The target is an outer membrane beta-barrel protein from Flavobacteriaceae.

Target sequence: MTSKLKLLTTLMILFSIADTYCQNFEFGVSGGLLNGSSRVMENNASASYSDTGFYLGLYSKIQLNKKIMIIPEIDYGNLNDSSFGFLSARVGYYLNHSFYLQGGGQMTYLFDVLNDEISKTGLDLSLGIGYDITNKFNIQARYALELTNRIKEPTTDVKGKFNWLHIGLGYTF

Starting minibinder sequence: MKKKVKKALKKMFEKYGDSPSLTEYALMMMAVFGSNFEIDDDDIDDFDEKELKFLKKVQKKIKK

Computed backbone of the complex, before any changes:
């Protein structure tokens, strides 16, 4: 009972905060190139591999003021018939009318992993840039550095990480 | 097997052949990208017998 009341109260406060900011919610679709990099590190040695495919996404732009926006996005990615999910929330900071820096968090999910030793879920730090070509079209590039270890229950100090590069276009409705 | 995948495998064996656990995990992570490293007849001459046995072992572990 108290936990549900706390949750309801928290949601109401969050909605009230959103109402007091500029309520400019825009939605869009995105797509482009997706590069995935894998890296495995053990002691002083590392091995890496990368490949390229595509992504498609749905995003929102939540403009807090003239310089700052929040960009929640959900993406589907594909490399060589392997499917990936991405859920991100990024903060954009405009340096001028069109060009912005962005950074935030990303969660990744591996839909087609068959090996029980590889974690399906990972958390990333995303950093990038964007450019509003028009009021509706934008181009962006962002790079995600995984913070988590993909190797479950390692017997050594081995670490496995994926890094992601999204380069694409967006269309804001 | 794709040429890019074969090149990556040869580089891993050349550099890390004495570290089978690193190489095994690297192959498992590489397979996540849908990279097929099944050995066909054209690939047999590109790998020595020790490398071929190792690749077959890891392939069984990755499954399907």
């Amino acid at each position: 009972m108290t936990s549900k009341l706390k949750l309801l109260t928290t949601l109401m406060i969050l909605f009230s905060i959103a109402d007091t900011y500029c309520q400019n919610f825009e939605f869009g679709v995105s797509g482009g190139l997706l590069n995935g990099s894998s890296r495995v590190m053990e002691n002083n040695a590392s091995a890496s591999y990368s490949d390229t495919g595509f992504y498609l996404g749905l995003y929102s732009k939540i403009q807090l003021n003239k310089k700052i926006m929040i960009i929640p996005e959900i993406d589907y990615g594909n490399l060589n018939d392997s499917s990936f999910g991405f859920l991100s929330a990024r903060v954009g900071y405009y340096l001028n009318h069109s060009f912005y820096l962005q950074g935030g968090g990303q969660m990744t999910y591996l839909f087609d992993v068959l090996n029980d030793e590889i974690s399906k879920t990972g958390l990333d730090l995303s950093l990038g840039i964007g450019y509003d070509i028009t009021n509706k079209f934008n181009i962006q590039a962002r790079y995600a550095l995984e913070l988590t270890n993909r190797i479950k229950e390692p017997t050594t100090d081995v670490k496995g990480k994926f890094n992601w590069l999204h380069i694409g276009l967006g269309y804001t409705f | 097997m794709k040429k890019k995948v074969k090149k990556a495998l040869k580089k891993m064996f050349e550099k890390y052949g004495d570290s089978p656990s690193l190489t095994e995990y690297a192959l498992m992570m590489m397979a996540v990208f849908g990279s097929n490293f099944e050995i066909d007849d054209d690939d047999i001459d590109d790998f020595d017998e020790k490398e071929l046995k190792f690749l077959k072992k890891v392939q069984k572990k990755i499954k399907k």

All structures and effects on binding are computed, not measured, and reflect how a structure prediction model judges each interface.

## Round 1: Met30 and Lys63

The binder receives phenylalanine in place of Met30, which rests against the target's Tyr49, and glutamine in place of Lys63, which grazes the target's Leu114. The pair is predicted to weaken binding, so the starting design remains the parent sequence. Phe30 adds the target's Ser38, Ala47 and Ser48, while the binder's Ala8 leaves Tyr49, suggesting that the ring crowds its neighbours.

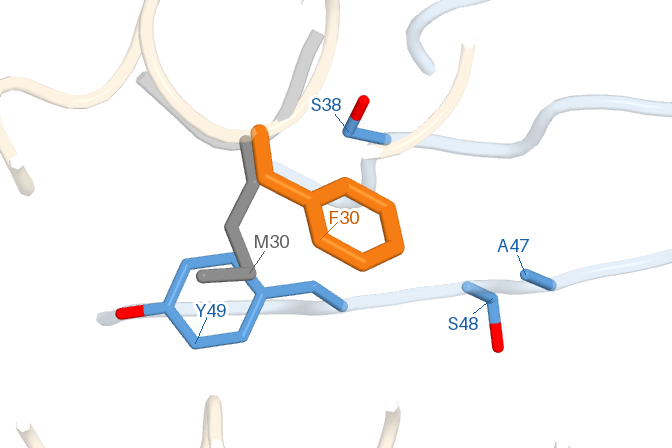
Phenylalanine in place of Met30 near Ser38, Ala47, Ser48 and Tyr49, with the old side chain gray, the new one orange and target residues blue. Here and below, any dashes link polar atoms that lie close in one sampled model; the description keeps to bonds found in a majority of the models.

## Round 2: Tyr25 and Ala26

Leucine goes in place of Tyr25, which touches the target's Val40, Ile151 and Val158, and methionine in place of Ala26, also on Val40. Predicted affinity is lower. Leu25 loses Val158, Met26 extends toward the target's Tyr49, and the binder's Ser21 loses its hydrogen bond to the target's Glu42. Added bulk may displace the helix.

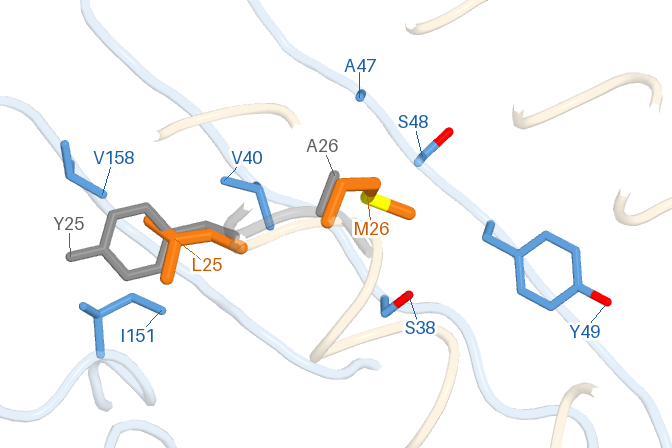
Leucine in place of Tyr25 and methionine in place of Ala26, with target Val40, Tyr49, Ile151 and Val158.

## Round 3: Leu22 and Val32

This round puts methionine in place of Leu22, which lies on the target's Val40, Met41, Glu42 and Ala45, and serine in place of Val32, which meets its Phe84, Leu110, Val113 and Phe162. The predicted effect is negative. Met22 shifts toward the target's Ala47. Ser32 retains only Phe162 from that hydrophobic cluster, which a small polar residue probably fills poorly.

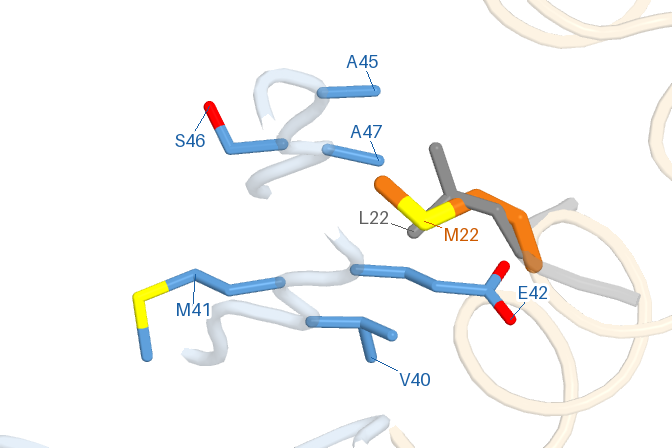
Methionine in place of Leu22, with target Val40, Glu42, Ala45 and Ala47.

## Round 4: Glu14 and Tyr25

Lysine in place of Glu14, which has no lasting target contact, accompanies glutamine in place of Tyr25, on the target's Val40, Ile151 and Val158. Together they are predicted to be damaging. Lys14 stays unengaged, while Gln25 trades Val40 for a hydrogen bond to the target's Glu117. An amide may suit this nonpolar patch poorly.

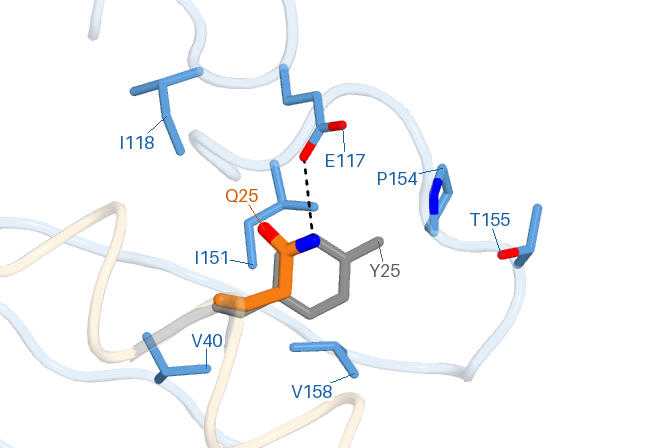
Glutamine in place of Tyr25, with target Val40, Glu117, Ile151 and Val158.

## Round 5: Met29 and Val32

The changes are tyrosine in place of Met29, which lies among the target's Ser38, Val40, Arg150, Gly160, Lys161 and Phe162, and isoleucine in place of Val32, in the Phe84 cluster. They are predicted to weaken binding. The binder shifts, leaving both new residues with only glancing contact, perhaps because their sites cannot accommodate them together.

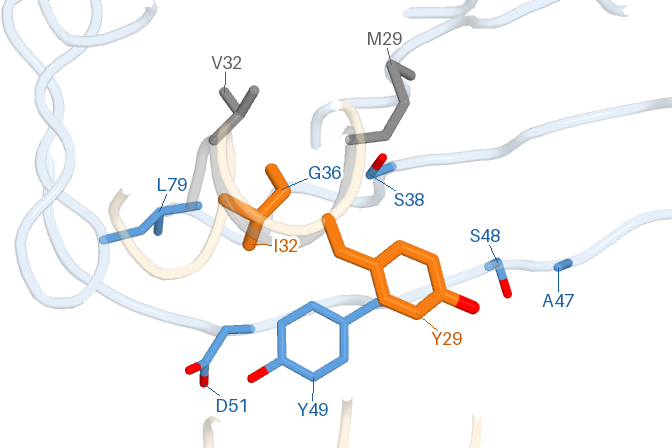
Tyrosine in place of Met29 and isoleucine in place of Val32, with target Ser38, Ala47 and Tyr49.

## Round 6: Leu22 and Phe33

Valine goes in place of Leu22, beside the target's Val40 and Glu42, and leucine in place of Phe33, whose target pocket includes Gly36, Ser38, Tyr49, Leu79, Phe162 and Trp164. Predicted affinity is about the same, and the parent sequence stays. Val22 touches only Glu42. Leu33 keeps Leu79, Phe162 and Trp164, so hydrophobic filling there may matter more than aromaticity.

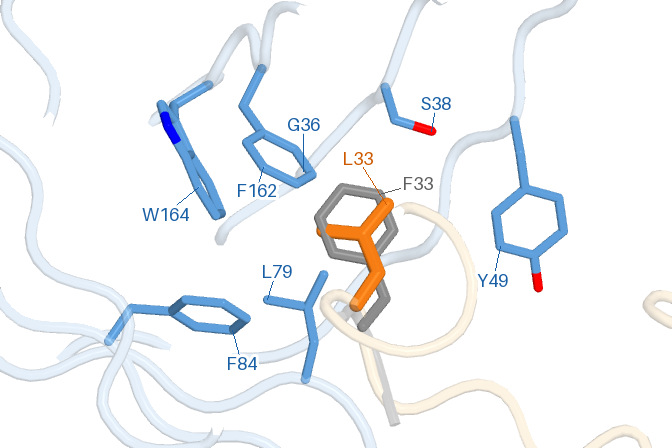
Leucine in place of Phe33, with target Leu79, Phe162 and Trp164.

## Round 7: Ser35 and Lys61

The binder takes threonine in place of Ser35, which brushes the target's Tyr49 and Asp51, and methionine in place of Lys61, salt-bridged to its Glu117. The pair is predicted to be tolerated, without gain. Thr35 remains peripheral, and Met61 forms a backbone hydrogen bond with the target's Asn115. The salt bridge appears dispensable.

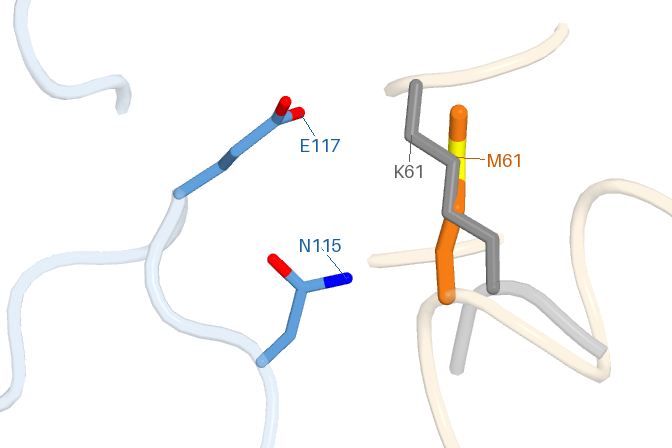
Methionine in place of Lys61, with target Asn115 and Glu117.

## Round 8: Leu22 and Val32

Lysine in place of Leu22, on the target's strand around Val40, joins threonine in place of Val32, in its Phe84 cluster. The predicted effect is negative. Lys22 gains a salt bridge with the target's Glu42, but the binder's Ser21 loses its bond there. Thr32 gives up the target's Phe84 and Val113, plausibly because a hydroxyl suits them less than a methyl.

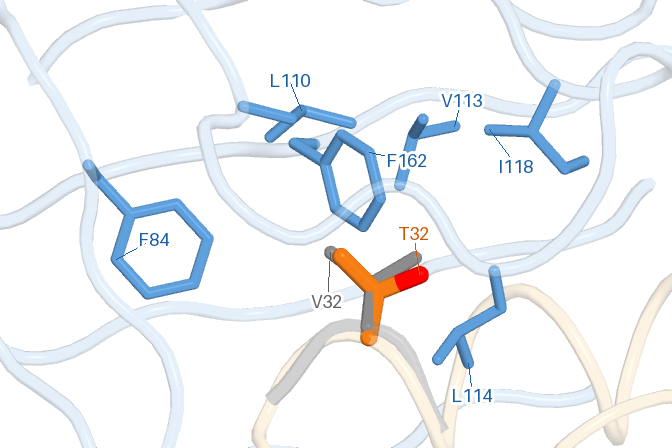
Threonine in place of Val32, with target Phe84, Leu110, Val113 and Phe162.

## Round 9: Met29 and Lys63

This round tests phenylalanine in place of Met29, between the target's Val40 and Phe162, and alanine in place of Lys63, lightly touching its Leu114. Predicted affinity is essentially unchanged, and neither is kept. Ala63 makes no stable contact. Phe29 preserves most of methionine's packing and adds the target's Ile118 and Ile151, suggesting room for a nonpolar ring.

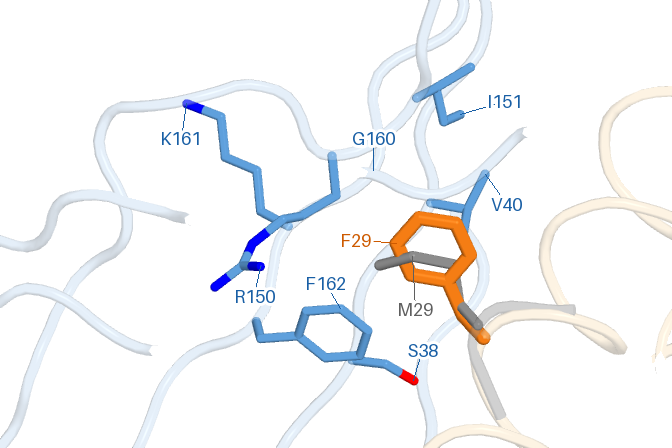
Phenylalanine in place of Met29, with target Val40, Ile151 and Phe162.

## Round 10: Ala8 and Ser35

Arginine goes in place of Ala8, which sits against the target's Tyr49, and glycine in place of Ser35, which skims Tyr49 and Asp51. The pair is predicted to be severely damaging. No reliable pose emerges, so contacts offer no explanation, although arginine might not fit where alanine does.

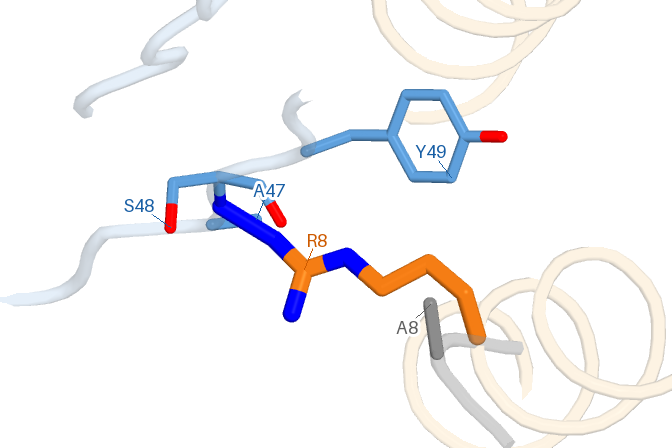
Arginine in place of Ala8, with target Ala47, Ser48 and Tyr49.

## Round 11: Leu22 and Ser35

Isoleucine in place of Leu22, on the target's Val40, Met41, Glu42 and Ala45, comes with glycine in place of Ser35, near its Tyr49. Predicted affinity is lower. Ile22 exchanges Met41 and Glu42 for the target's Ser46, and Gly35 loses touch with the target. Glycine may make the binder's loop too flexible.

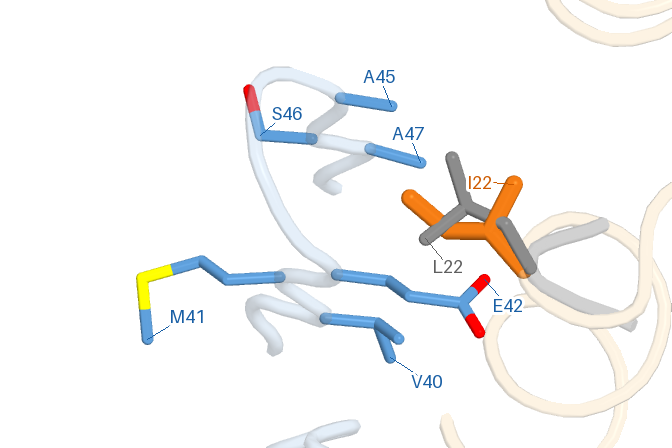
Isoleucine in place of Leu22, with target Val40, Glu42, Ala45 and Ser46.

## Round 12: Met29 and Met30

The changes are serine in place of Met29, between the target's Val40 and Phe162, and leucine in place of Met30, on its Tyr49. They are predicted to weaken binding greatly. The complex cannot be placed with confidence. Serine probably leaves methionine's broad site unfilled, though leucine may contribute too.

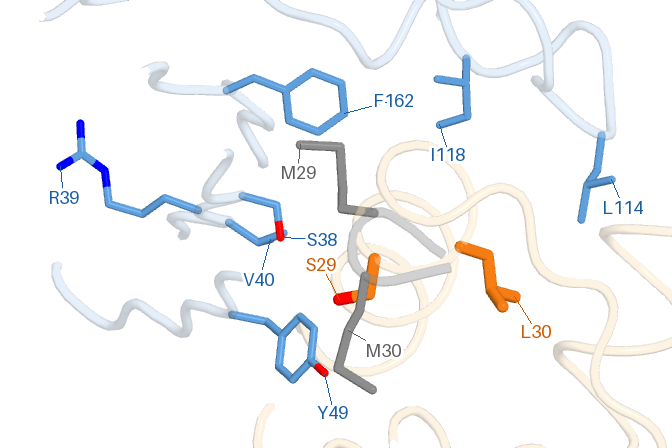
Serine in place of Met29 and leucine in place of Met30, with target Val40, Tyr49 and Phe162.

## Round 13: Leu22 and Tyr25

Methionine goes in place of Leu22 and glutamine in place of Tyr25, both of which touch the target's Val40. The predicted effect is negative. Met22 spreads to the target's Ser46 and Ala47, Gln25 loses Val40, and the binder's Ser21 releases the target's Glu42. Glutamine's polarity is again a possible cause.

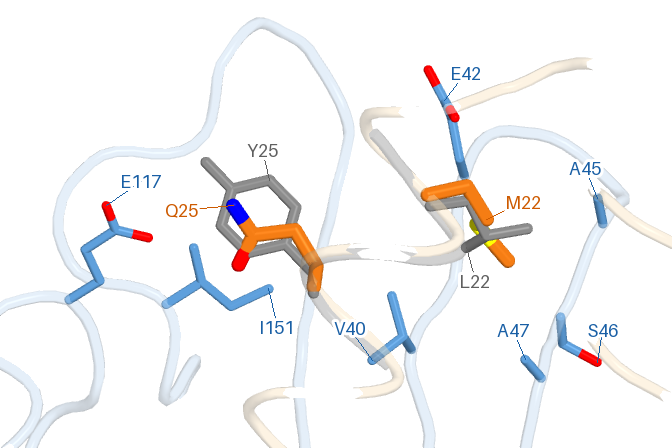
Methionine in place of Leu22 and glutamine in place of Tyr25, with target Val40, Glu42, Ala47 and Ile151.

## Round 14: Tyr25 and Met28

Methionine in place of Tyr25, on the target's Val40, Ile151 and Val158, is paired with lysine in place of Met28, on its Glu117. The predicted effect is neutral, so the parent sequence stands. Met25 preserves tyrosine's packing. Lys28 forms a salt bridge with Glu117 as the binder's Lys61 loses its own, perhaps an even exchange.

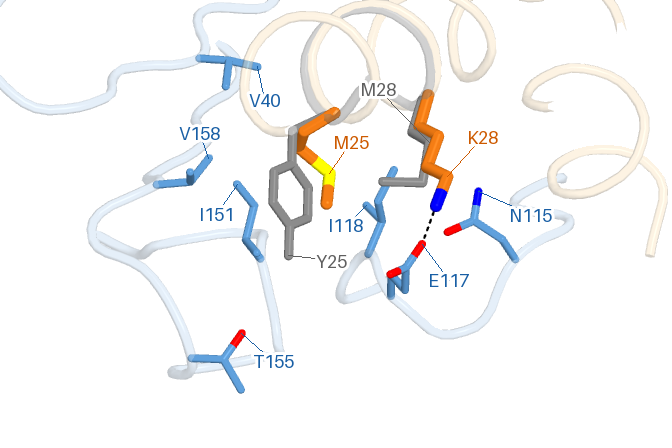
Methionine in place of Tyr25 and lysine in place of Met28, with target Val40, Glu117, Ile151 and Val158.

## Round 15: Val5 and Phe33

The binder receives leucine in place of Val5, which grazes the target's Tyr49, and tyrosine in place of Phe33, in the target's Leu79 pocket. Predicted affinity is far lower. No dependable pose remains. Burying a hydroxyl in that pocket may be costly, although Leu5 cannot be excluded.

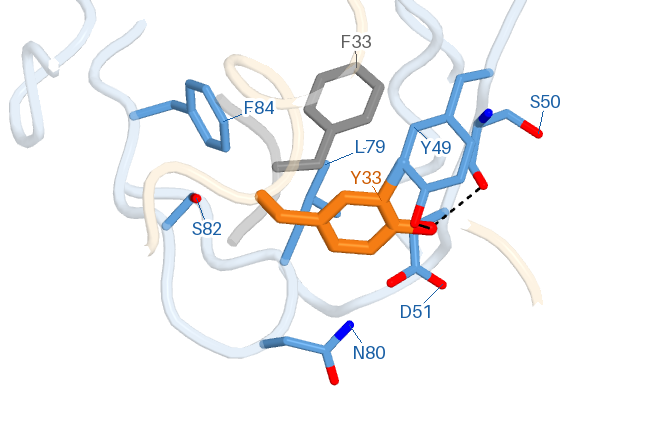
Tyrosine in place of Phe33, with target Tyr49, Leu79 and Phe84.

## Round 16: Tyr16 and Ala26

Threonine goes in place of Tyr16, which covers the target's Ala45, Ser46 and Ala47 and hydrogen-bonds to the Ser46 backbone, and serine in place of Ala26, on its Val40. The pair is predicted to strengthen binding, and both changes enter the parent sequence. Thr16 only brushes Ala47, Ser26 keeps Val40, and the binder's Ser19 gains a hydrogen bond to the target's Glu42. The binder's Lys2 and Lys4 also lose contacts, so the contacts do not readily explain the gain.

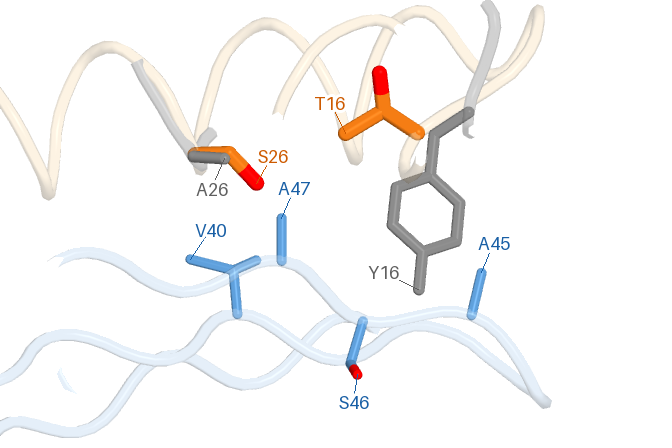
Threonine in place of Tyr16 and serine in place of Ala26, with target Val40, Ala45, Ser46 and Ala47.

## Round 17: Lys2 and Phe33

The new parent sequence takes asparagine in place of Lys2, now without steady target contact, and serine in place of Phe33, in the target's Leu79 pocket. The predicted effect is strongly negative. Asn2 stays unengaged and Ser33 merely skims the pocket, so lost hydrophobic filling is the likely cause.

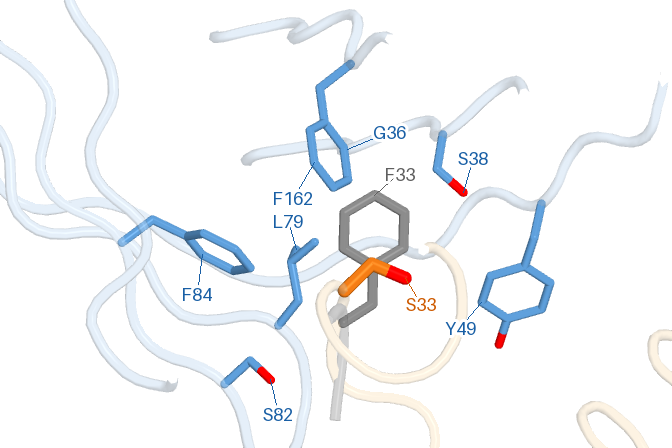
Serine in place of Phe33, with target Tyr49, Leu79, Phe84 and Phe162.

## Round 18: Tyr25 and Phe33

Tryptophan in place of Tyr25, now on the target's Ile151 and Val158, accompanies asparagine in place of Phe33, in its Leu79 pocket. These are predicted to be highly damaging. No trustworthy pose results. The pocket seems to reject polar groups, though tryptophan's part is unresolved.

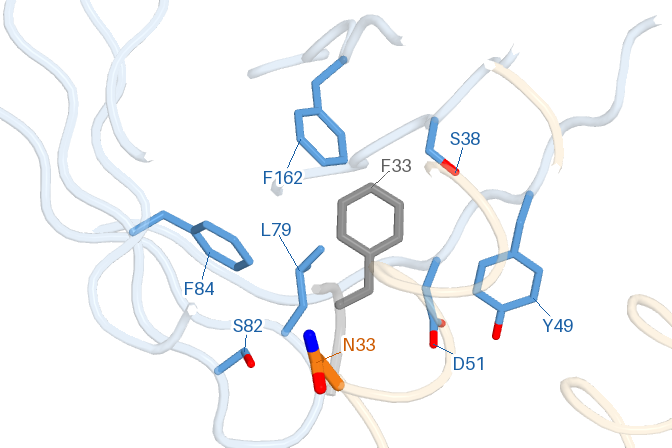
Asparagine in place of Phe33, overlaid on the parent pose, with target Tyr49, Leu79 and Phe162.

## Round 19: Ser35 and Lys64

Proline goes in place of Ser35, now hydrogen-bonded to the target's Tyr49, and glutamine in place of Lys64, which grazes its Leu114. The pair is predicted to be advantageous and is kept. Pro35 packs against Tyr49, Gln64 remains marginal, and the binder's Ser21 gains a hydrogen bond to the target's Thr156. Proline may stiffen the loop, consistent with the glycine results, but neither change is tested alone.

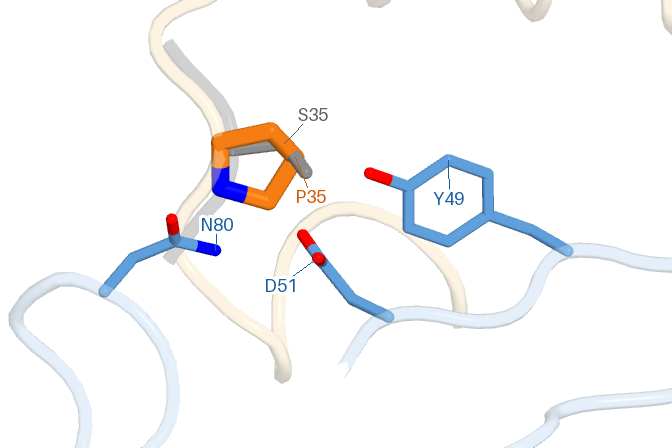
Proline in place of Ser35, with target Tyr49, Asp51 and Asn80.

## The resulting design

The best design carries Thr16, Ser26, Pro35 and Gln64. Its interface is confidently modelled, and its predicted affinity is far higher than the starting design's.

Final sequence: MKKKVKKALKKMFEKTGDSPSLTEYSLMMMAVFGPNFEIDDDDIDDFDEKELKFLKKVQKKIKQ

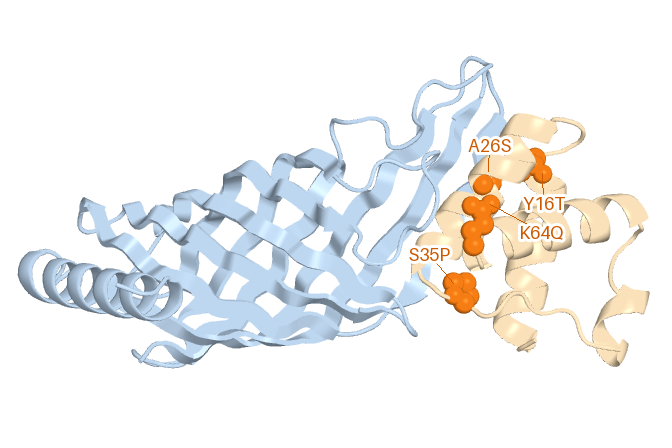
The final complex, with the target pale blue, the binder pale orange and changed side chains as orange spheres.

The predictions favor a hydrophobic face on the binder's second helix, with the caveat that every change is tested in a pair. That face needs phenylalanine or leucine at 33 against the target's Leu79, Phe162 and Trp164, valine at 32 against its Phe84 cluster, and methionine or phenylalanine at 29 beside its Val40. Tyrosine or methionine suits 25, on the target's Ile151 and Val158, and leucine or valine suits 22.

Around this core, the predictions favor a small residue at binder position 26 together with threonine at 16. Ala8, Met30 and Pro35 pack against the target's Tyr49, and Ser19 and Ser21 bond to its Glu42. The predictions disfavor polar side chains at binder positions 29, 32 and 33, including tyrosine at 29 or 33, as well as glutamine at 25 and glycine at 35. New salt bridges at the rim bring no predicted gain.